The binder covered a patch of target built from β-strands rich in leucine and phenylalanine, edged by loops bearing many acidic side chains. The target was a DUF5640 domain-containing protein from Bacillota, possibly a single domain of it, and the binder was a 123-residue nanobody, numbered sequentially along its chain.

Target sequence: MTLATLLLALVGCGAGNIYGAWQAQAMDGLVFEFEKDGGFSVRQPDDPGNVLRGSYTLVGEAGIEILLEGGEERFSGTYAIASGELVLILSGERQYFSRYRG

Starting nanobody: QVQLQESGGGLVQPGGSLRLSCAASGDISGFLSIGWYRQAPGHQRELVAVKSVLRSTKYTESVKGRFTISRDNARKMVYLQMNSLKPEDTAVYYCNAVLLRRRGGRATEEDYWGQGTQVTVSS

At the start, the binder's CDR2 loop lay against the target's hydrophobic L30, F32, F40, L52, L68 and F75. CDR1 met the target's N50, and CDR3 ran along its loop from E69 to E72. All structures and binding outcomes here were computer predictions, not measurements. Each candidate was built from, and compared with, the best design so far, called the reference.

## Candidate 1

For V to M at position 53, predicted binding to the target was far lower. This CDR2 valine had rested on the target's L30 and L52. Methionine is also hydrophobic, though longer and more flexible, but the variant could not be placed reliably, leaving no contacts to explain the loss.

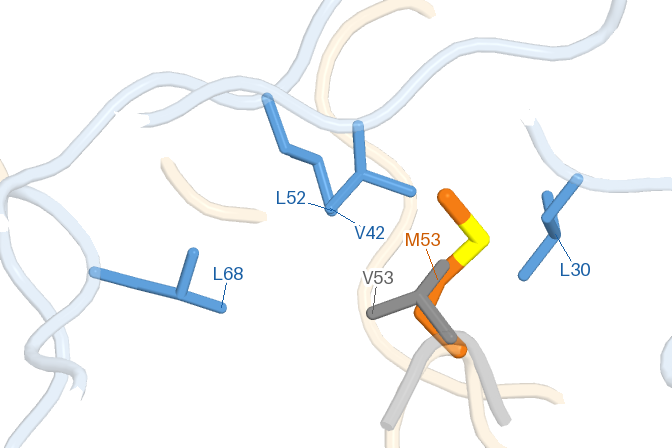
V to M at position 53 near the target's L30, V42, L52 and L68, with the old side chain gray, the new one orange and target residues blue. Throughout, dashed lines are the polar contacts of just the one model drawn; some don't hold up in repeat predictions, and the text doesn't count them.

## Candidate 2

With F to D at position 31, the predicted call was much worse. This CDR1 residue had hydrogen-bonded through its backbone to the target's N50. No dependable complex emerged, though extra negative charge may have been unwelcome near an acidic surface.

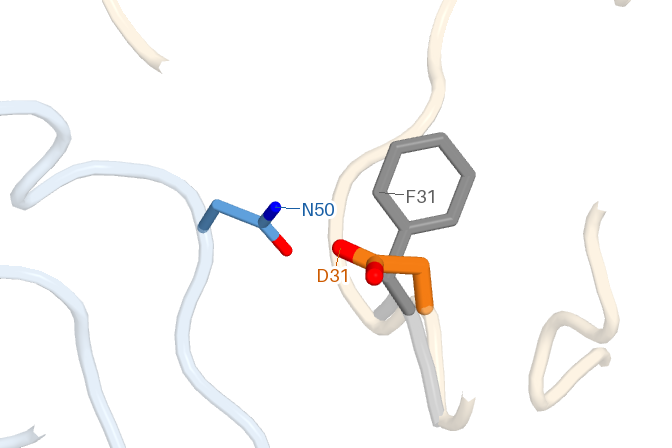
F to D at position 31 beside the target's N50, overlaid on the earlier pose.

## Candidate 3

The predicted binding verdict for R to H at position 55 with E to T at position 109 was a sharp worsening. The binder's R55 had formed a salt bridge with the target's E73 and leaned on F75, while its E109 had hydrogen-bonded to the backbone of the target's E72. Both replacements were shorter and largely uncharged. The pose became uncertain, and neither mutation could be blamed alone.

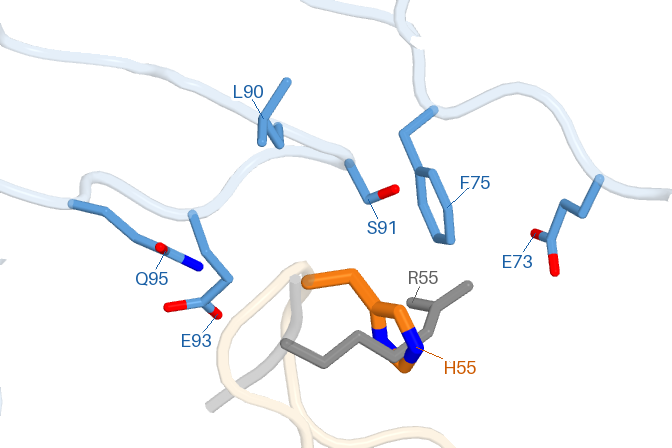
R to H at position 55 among the target's E73, F75, E93 and Q95.

## Candidate 4

A to L at position 107 was computed to be a large loss. This CDR3 alanine had sat against the target's E69. Leucine may have been too bulky there, but no trustworthy pose was available to confirm it.

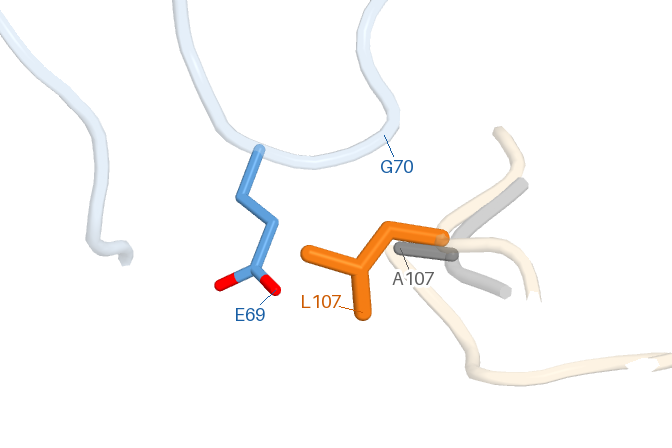
A to L at position 107 near the target's E69 and G70, overlaid on the earlier pose.

## Candidate 5

The bottom line on R to K at position 55 with R to G at position 102 was much poorer predicted binding. These arginines had formed salt bridges with the target's E73 and E69, respectively. Lysine kept the charge without arginine's broad hydrogen-bonding group, and glycine removed the side chain altogether. The binder found no convincing placement, and the two effects could not be separated.

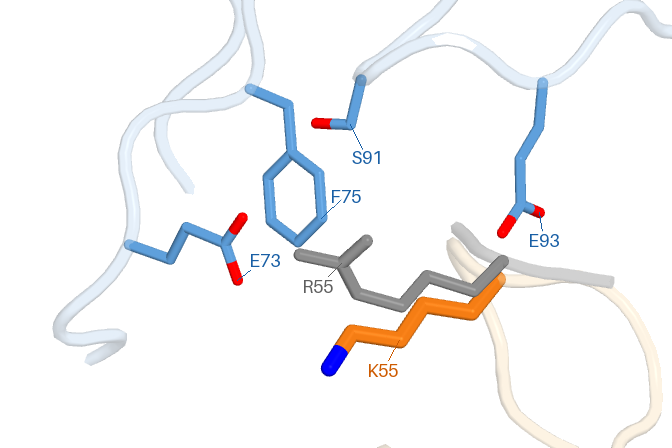
R to K at position 55 near the target's E73, F75 and E93, overlaid on the earlier pose.

## Candidate 6

The variant with V to I at position 53 was predicted to bind more weakly than the reference. Isoleucine added just one carbon to the valine that had touched the target's L30 and L52. Its pose was too uncertain to show why so conservative a change hurt.

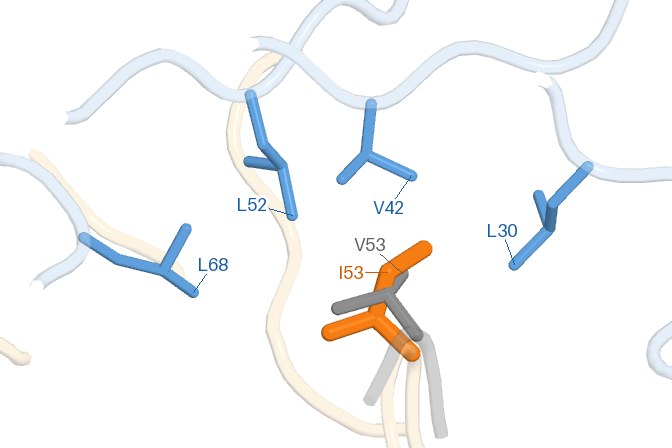
V to I at position 53 near the target's L30, V42, L52 and L68.

## Candidate 7

For E to D at position 109, expected binding was far lower. The binder's glutamate had lain against the target's E72 and hydrogen-bonded to its backbone, despite their like charges. Aspartate might have kept the repulsion while falling short of the bond, although no reliable complex supported that inference.

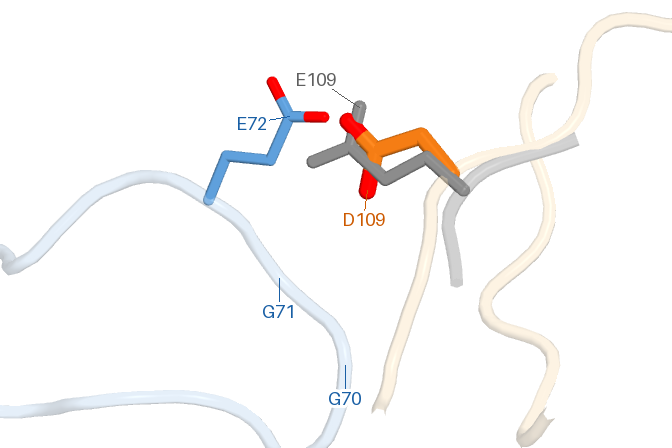
E to D at position 109 beside the target's G70, G71 and E72, overlaid on the earlier pose.

## Candidate 8

With L to M at position 54, the predicted call was better. This CDR2 leucine had nestled among the target's F32, F40, L68 and F75. Methionine kept those partners and also reached I66, suggesting that a longer, unbranched chain filled the hydrophobic pocket more fully. Elsewhere, the binder's R55 gained contact with the target's E93, and its L100 lost contact with G70. This candidate became the reference.

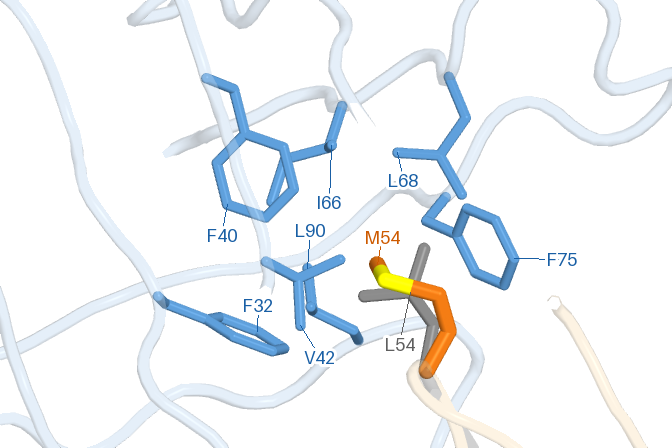
L to M at position 54 among the target's F32, F40, I66, L68 and F75.

## Candidate 9

For L to S at position 100, the predicted binding verdict was about steady. This CDR3 leucine had covered the target's L52 and L68, whereas serine hydrogen-bonded to the backbone of E69. The binder's L32 picked up contact with the target's L68, while its F31 lost the backbone bond to N50. The gains and losses apparently balanced, and the mutation was not kept.

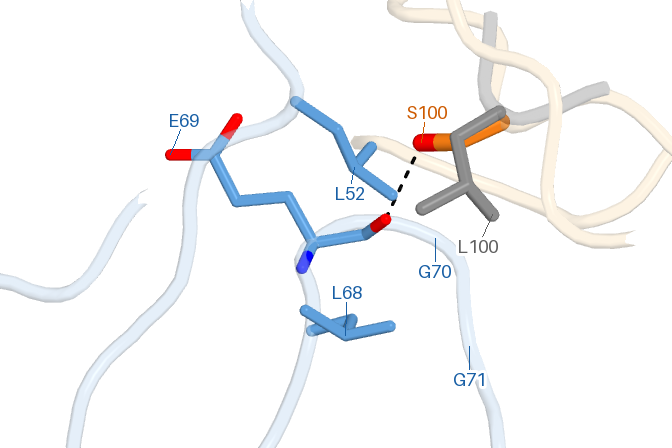
L to S at position 100 near the target's L52, L68 and E69.

## Candidate 10

I to R at position 28 with S to P at position 56 came out as a large predicted loss. Position 28 went from grazing the target's N50 to grazing D46. The binder's S56 had hydrogen-bonded to the target's E93 and Q95, but proline, lacking both a hydroxyl and a backbone NH, merely rested on S91. The binder shifted, losing CDR1's backbone bonds to the target's N50 and V53's contact with V42. Proline was the likelier culprit, but was not tested alone.

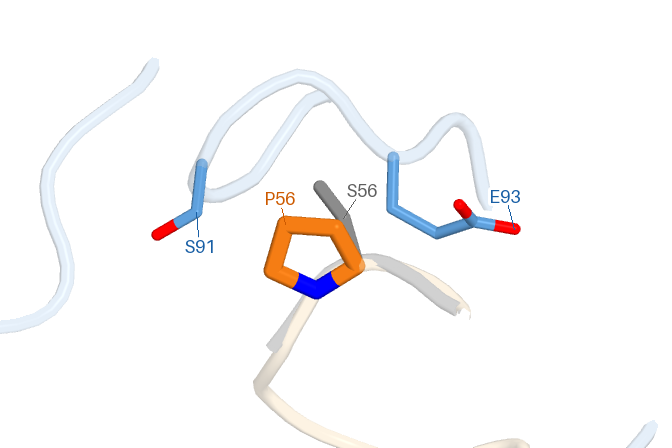
S to P at position 56 near the target's S91 and E93, with the old binder overlaid on the new pose.

## Candidate 11

The bottom line on S to Y at position 29 with F to Y at position 31 was improved predicted binding. In CDR1, S29 had only brushed the target's G49 and N50, whereas the tyrosine lay against N50. Y31 made only faint contact, without F31's backbone bond to N50, and the binder's L32 left the target's L52. The broad ring at 29 may have supplied the gain, though neither mutation was isolated. Both entered the reference.

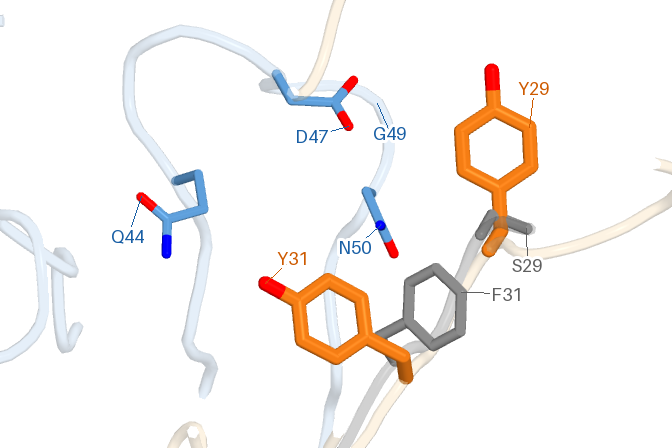
S to Y at position 29 and F to Y at position 31 near the target's Q44, D47, G49 and N50.

## Candidate 12

The variant with K to N at position 51 was a weaker predicted binder than the reference. This CDR2 lysine had formed a salt bridge with the target's D28. The shorter, neutral asparagine scarcely reached D28, so the lost charge pair probably explained the decline.

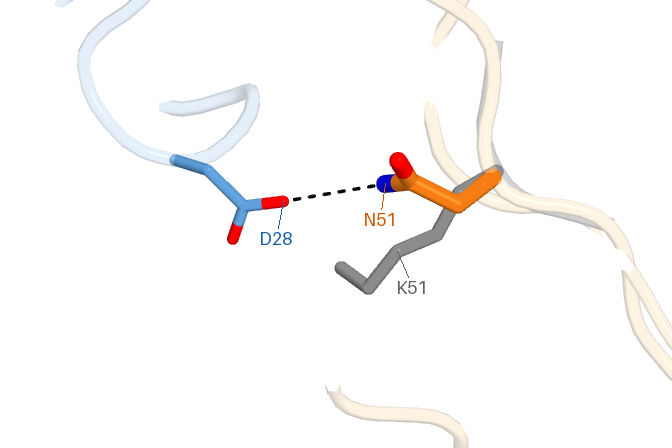
K to N at position 51 beside the target's D28.

## Candidate 13

For Y to L at position 31 with L to N at position 100, modelled binding was lower. Like the tyrosine, L31 only skimmed the target's N50 and L52. N100 kept contact with the target's L52 and bonded to the backbone of E69, but gave up L68. The binder's L32 regained the target's L52, while its E109 lost the bond to E72. Since serine had been tolerated at 100, polarity there seemed an insufficient explanation, and the lost ring at 31 may have contributed.

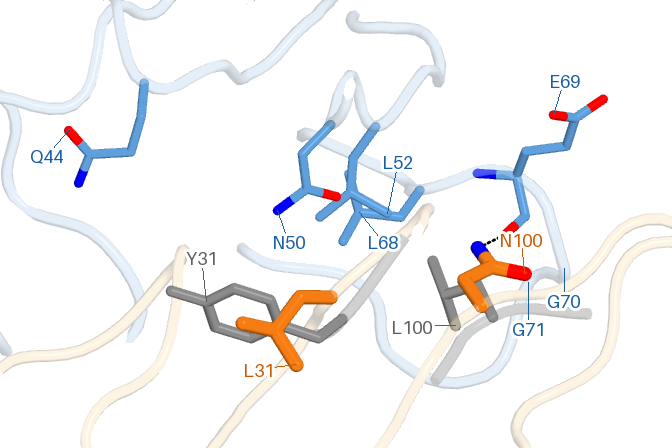
Y to L at position 31 and L to N at position 100 near the target's N50, L52, L68 and E69.

## Candidate 14

With R to E at position 102, the predicted call was worse. The CDR3 arginine's salt bridge to the target's E69 gave way to two negative charges close together. Attraction had presumably turned into repulsion.

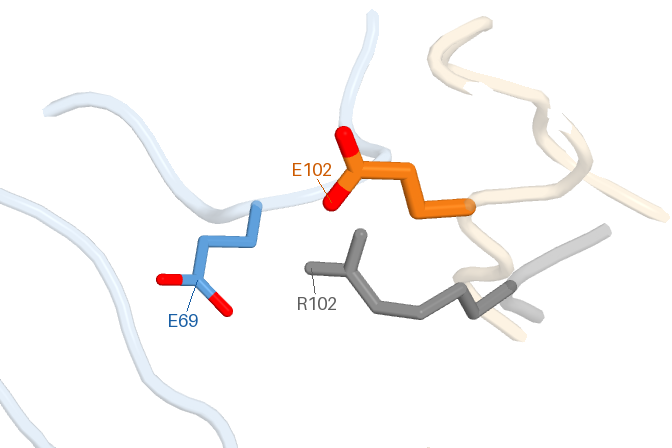
R to E at position 102 beside the target's E69.

## Candidate 15

For M to S at position 54 with R to I at position 55, the predicted binding verdict was a severe worsening. Serine was small and polar for the pocket M54 had filled, and isoleucine could not replace R55's salt bridge to the target's E73. Either change could have mattered, and no credible pose remained to distinguish them.

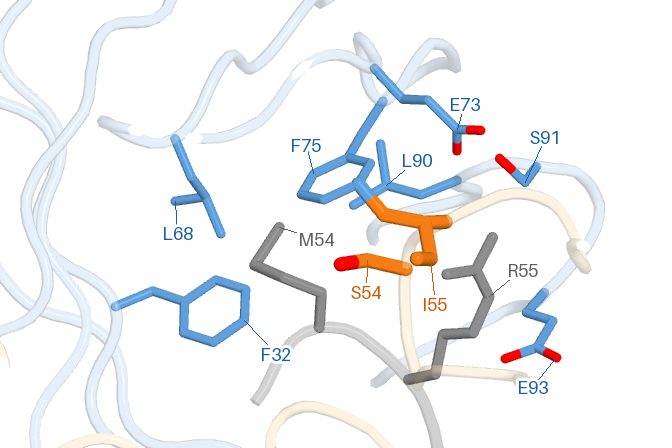
M to S at position 54 and R to I at position 55 near the target's F32, L68, E73 and F75.

## Candidate 16

V to M at position 53, repeated on the current reference, was a predicted gain. Methionine kept valine's contacts with the target's L30, V42 and L52 and extended to R43. The binder's Y31 now lay against the target's N50 and bonded to it through the backbone, and L32 returned to L52. The mutation was kept. It had fared very poorly in candidate 1, so its value evidently depended on M54, the new tyrosines or both.

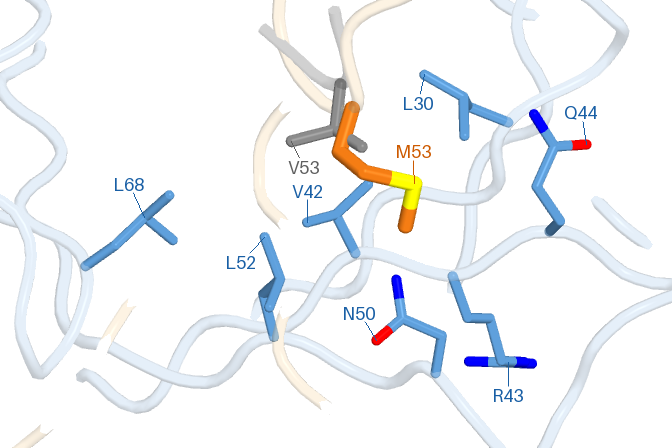
V to M at position 53 among the target's L30, V42, R43 and L52.

## The resulting design

Candidate 16 was the best overall, carrying Y29, Y31, M53 and M54. It was predicted to bind far better than the starting nanobody, with a confidently modelled interface.

Final nanobody: QVQLQESGGGLVQPGGSLRLSCAASGDIYGYLSIGWYRQAPGHQRELVAVKSMMRSTKYTESVKGRFTISRDNARKMVYLQMNSLKPEDTAVYYCNAVLLRRRGGRATEEDYWGQGTQVTVSS

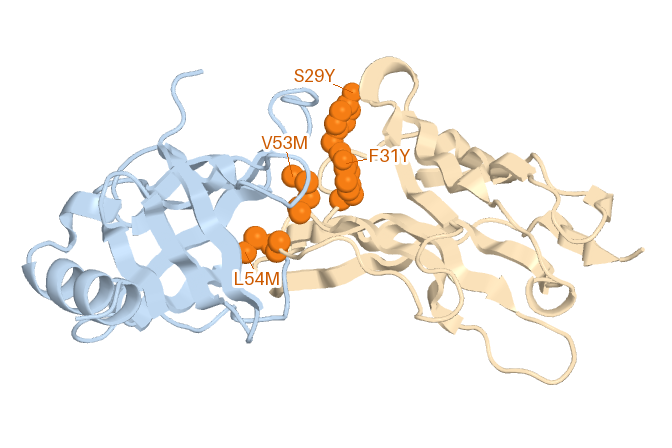
The final complex, with the target pale blue, the binder pale orange and side chains differing from the start as orange spheres.

The predictions favored a hydrophobic CDR2 core with long, flexible side chains. The binder's M54 filled the target's F32, F40, I66, L68 and F75 pocket. M53 suited the neighboring L30, V42 and L52 surface, but only once the other mutations were present. In CDR1, tyrosines at 29 and 31 were favored as a pair beside the target's G49 and N50.

Around that core, the predictions favored positive partners for the target's acids: K51 for D28, and probably R55 for E73, though R55 was never mutated alone. The binder's S56 supplied hydrogen bonds to the target's E93 and Q95, and framework residues R71 and N73 met D47 and D46. In CDR3, a small residue at 107 and glutamate's reach at 109 were preferred, whereas 100 tolerated serine. Arginine outdid glutamate at 102, although its salt bridge was not among the final contacts.

The predictions argued against new acidic residues at 31 or 102, removing the charge at 51, adding bulk at 107, shortening 109 and, less certainly, placing proline at 56.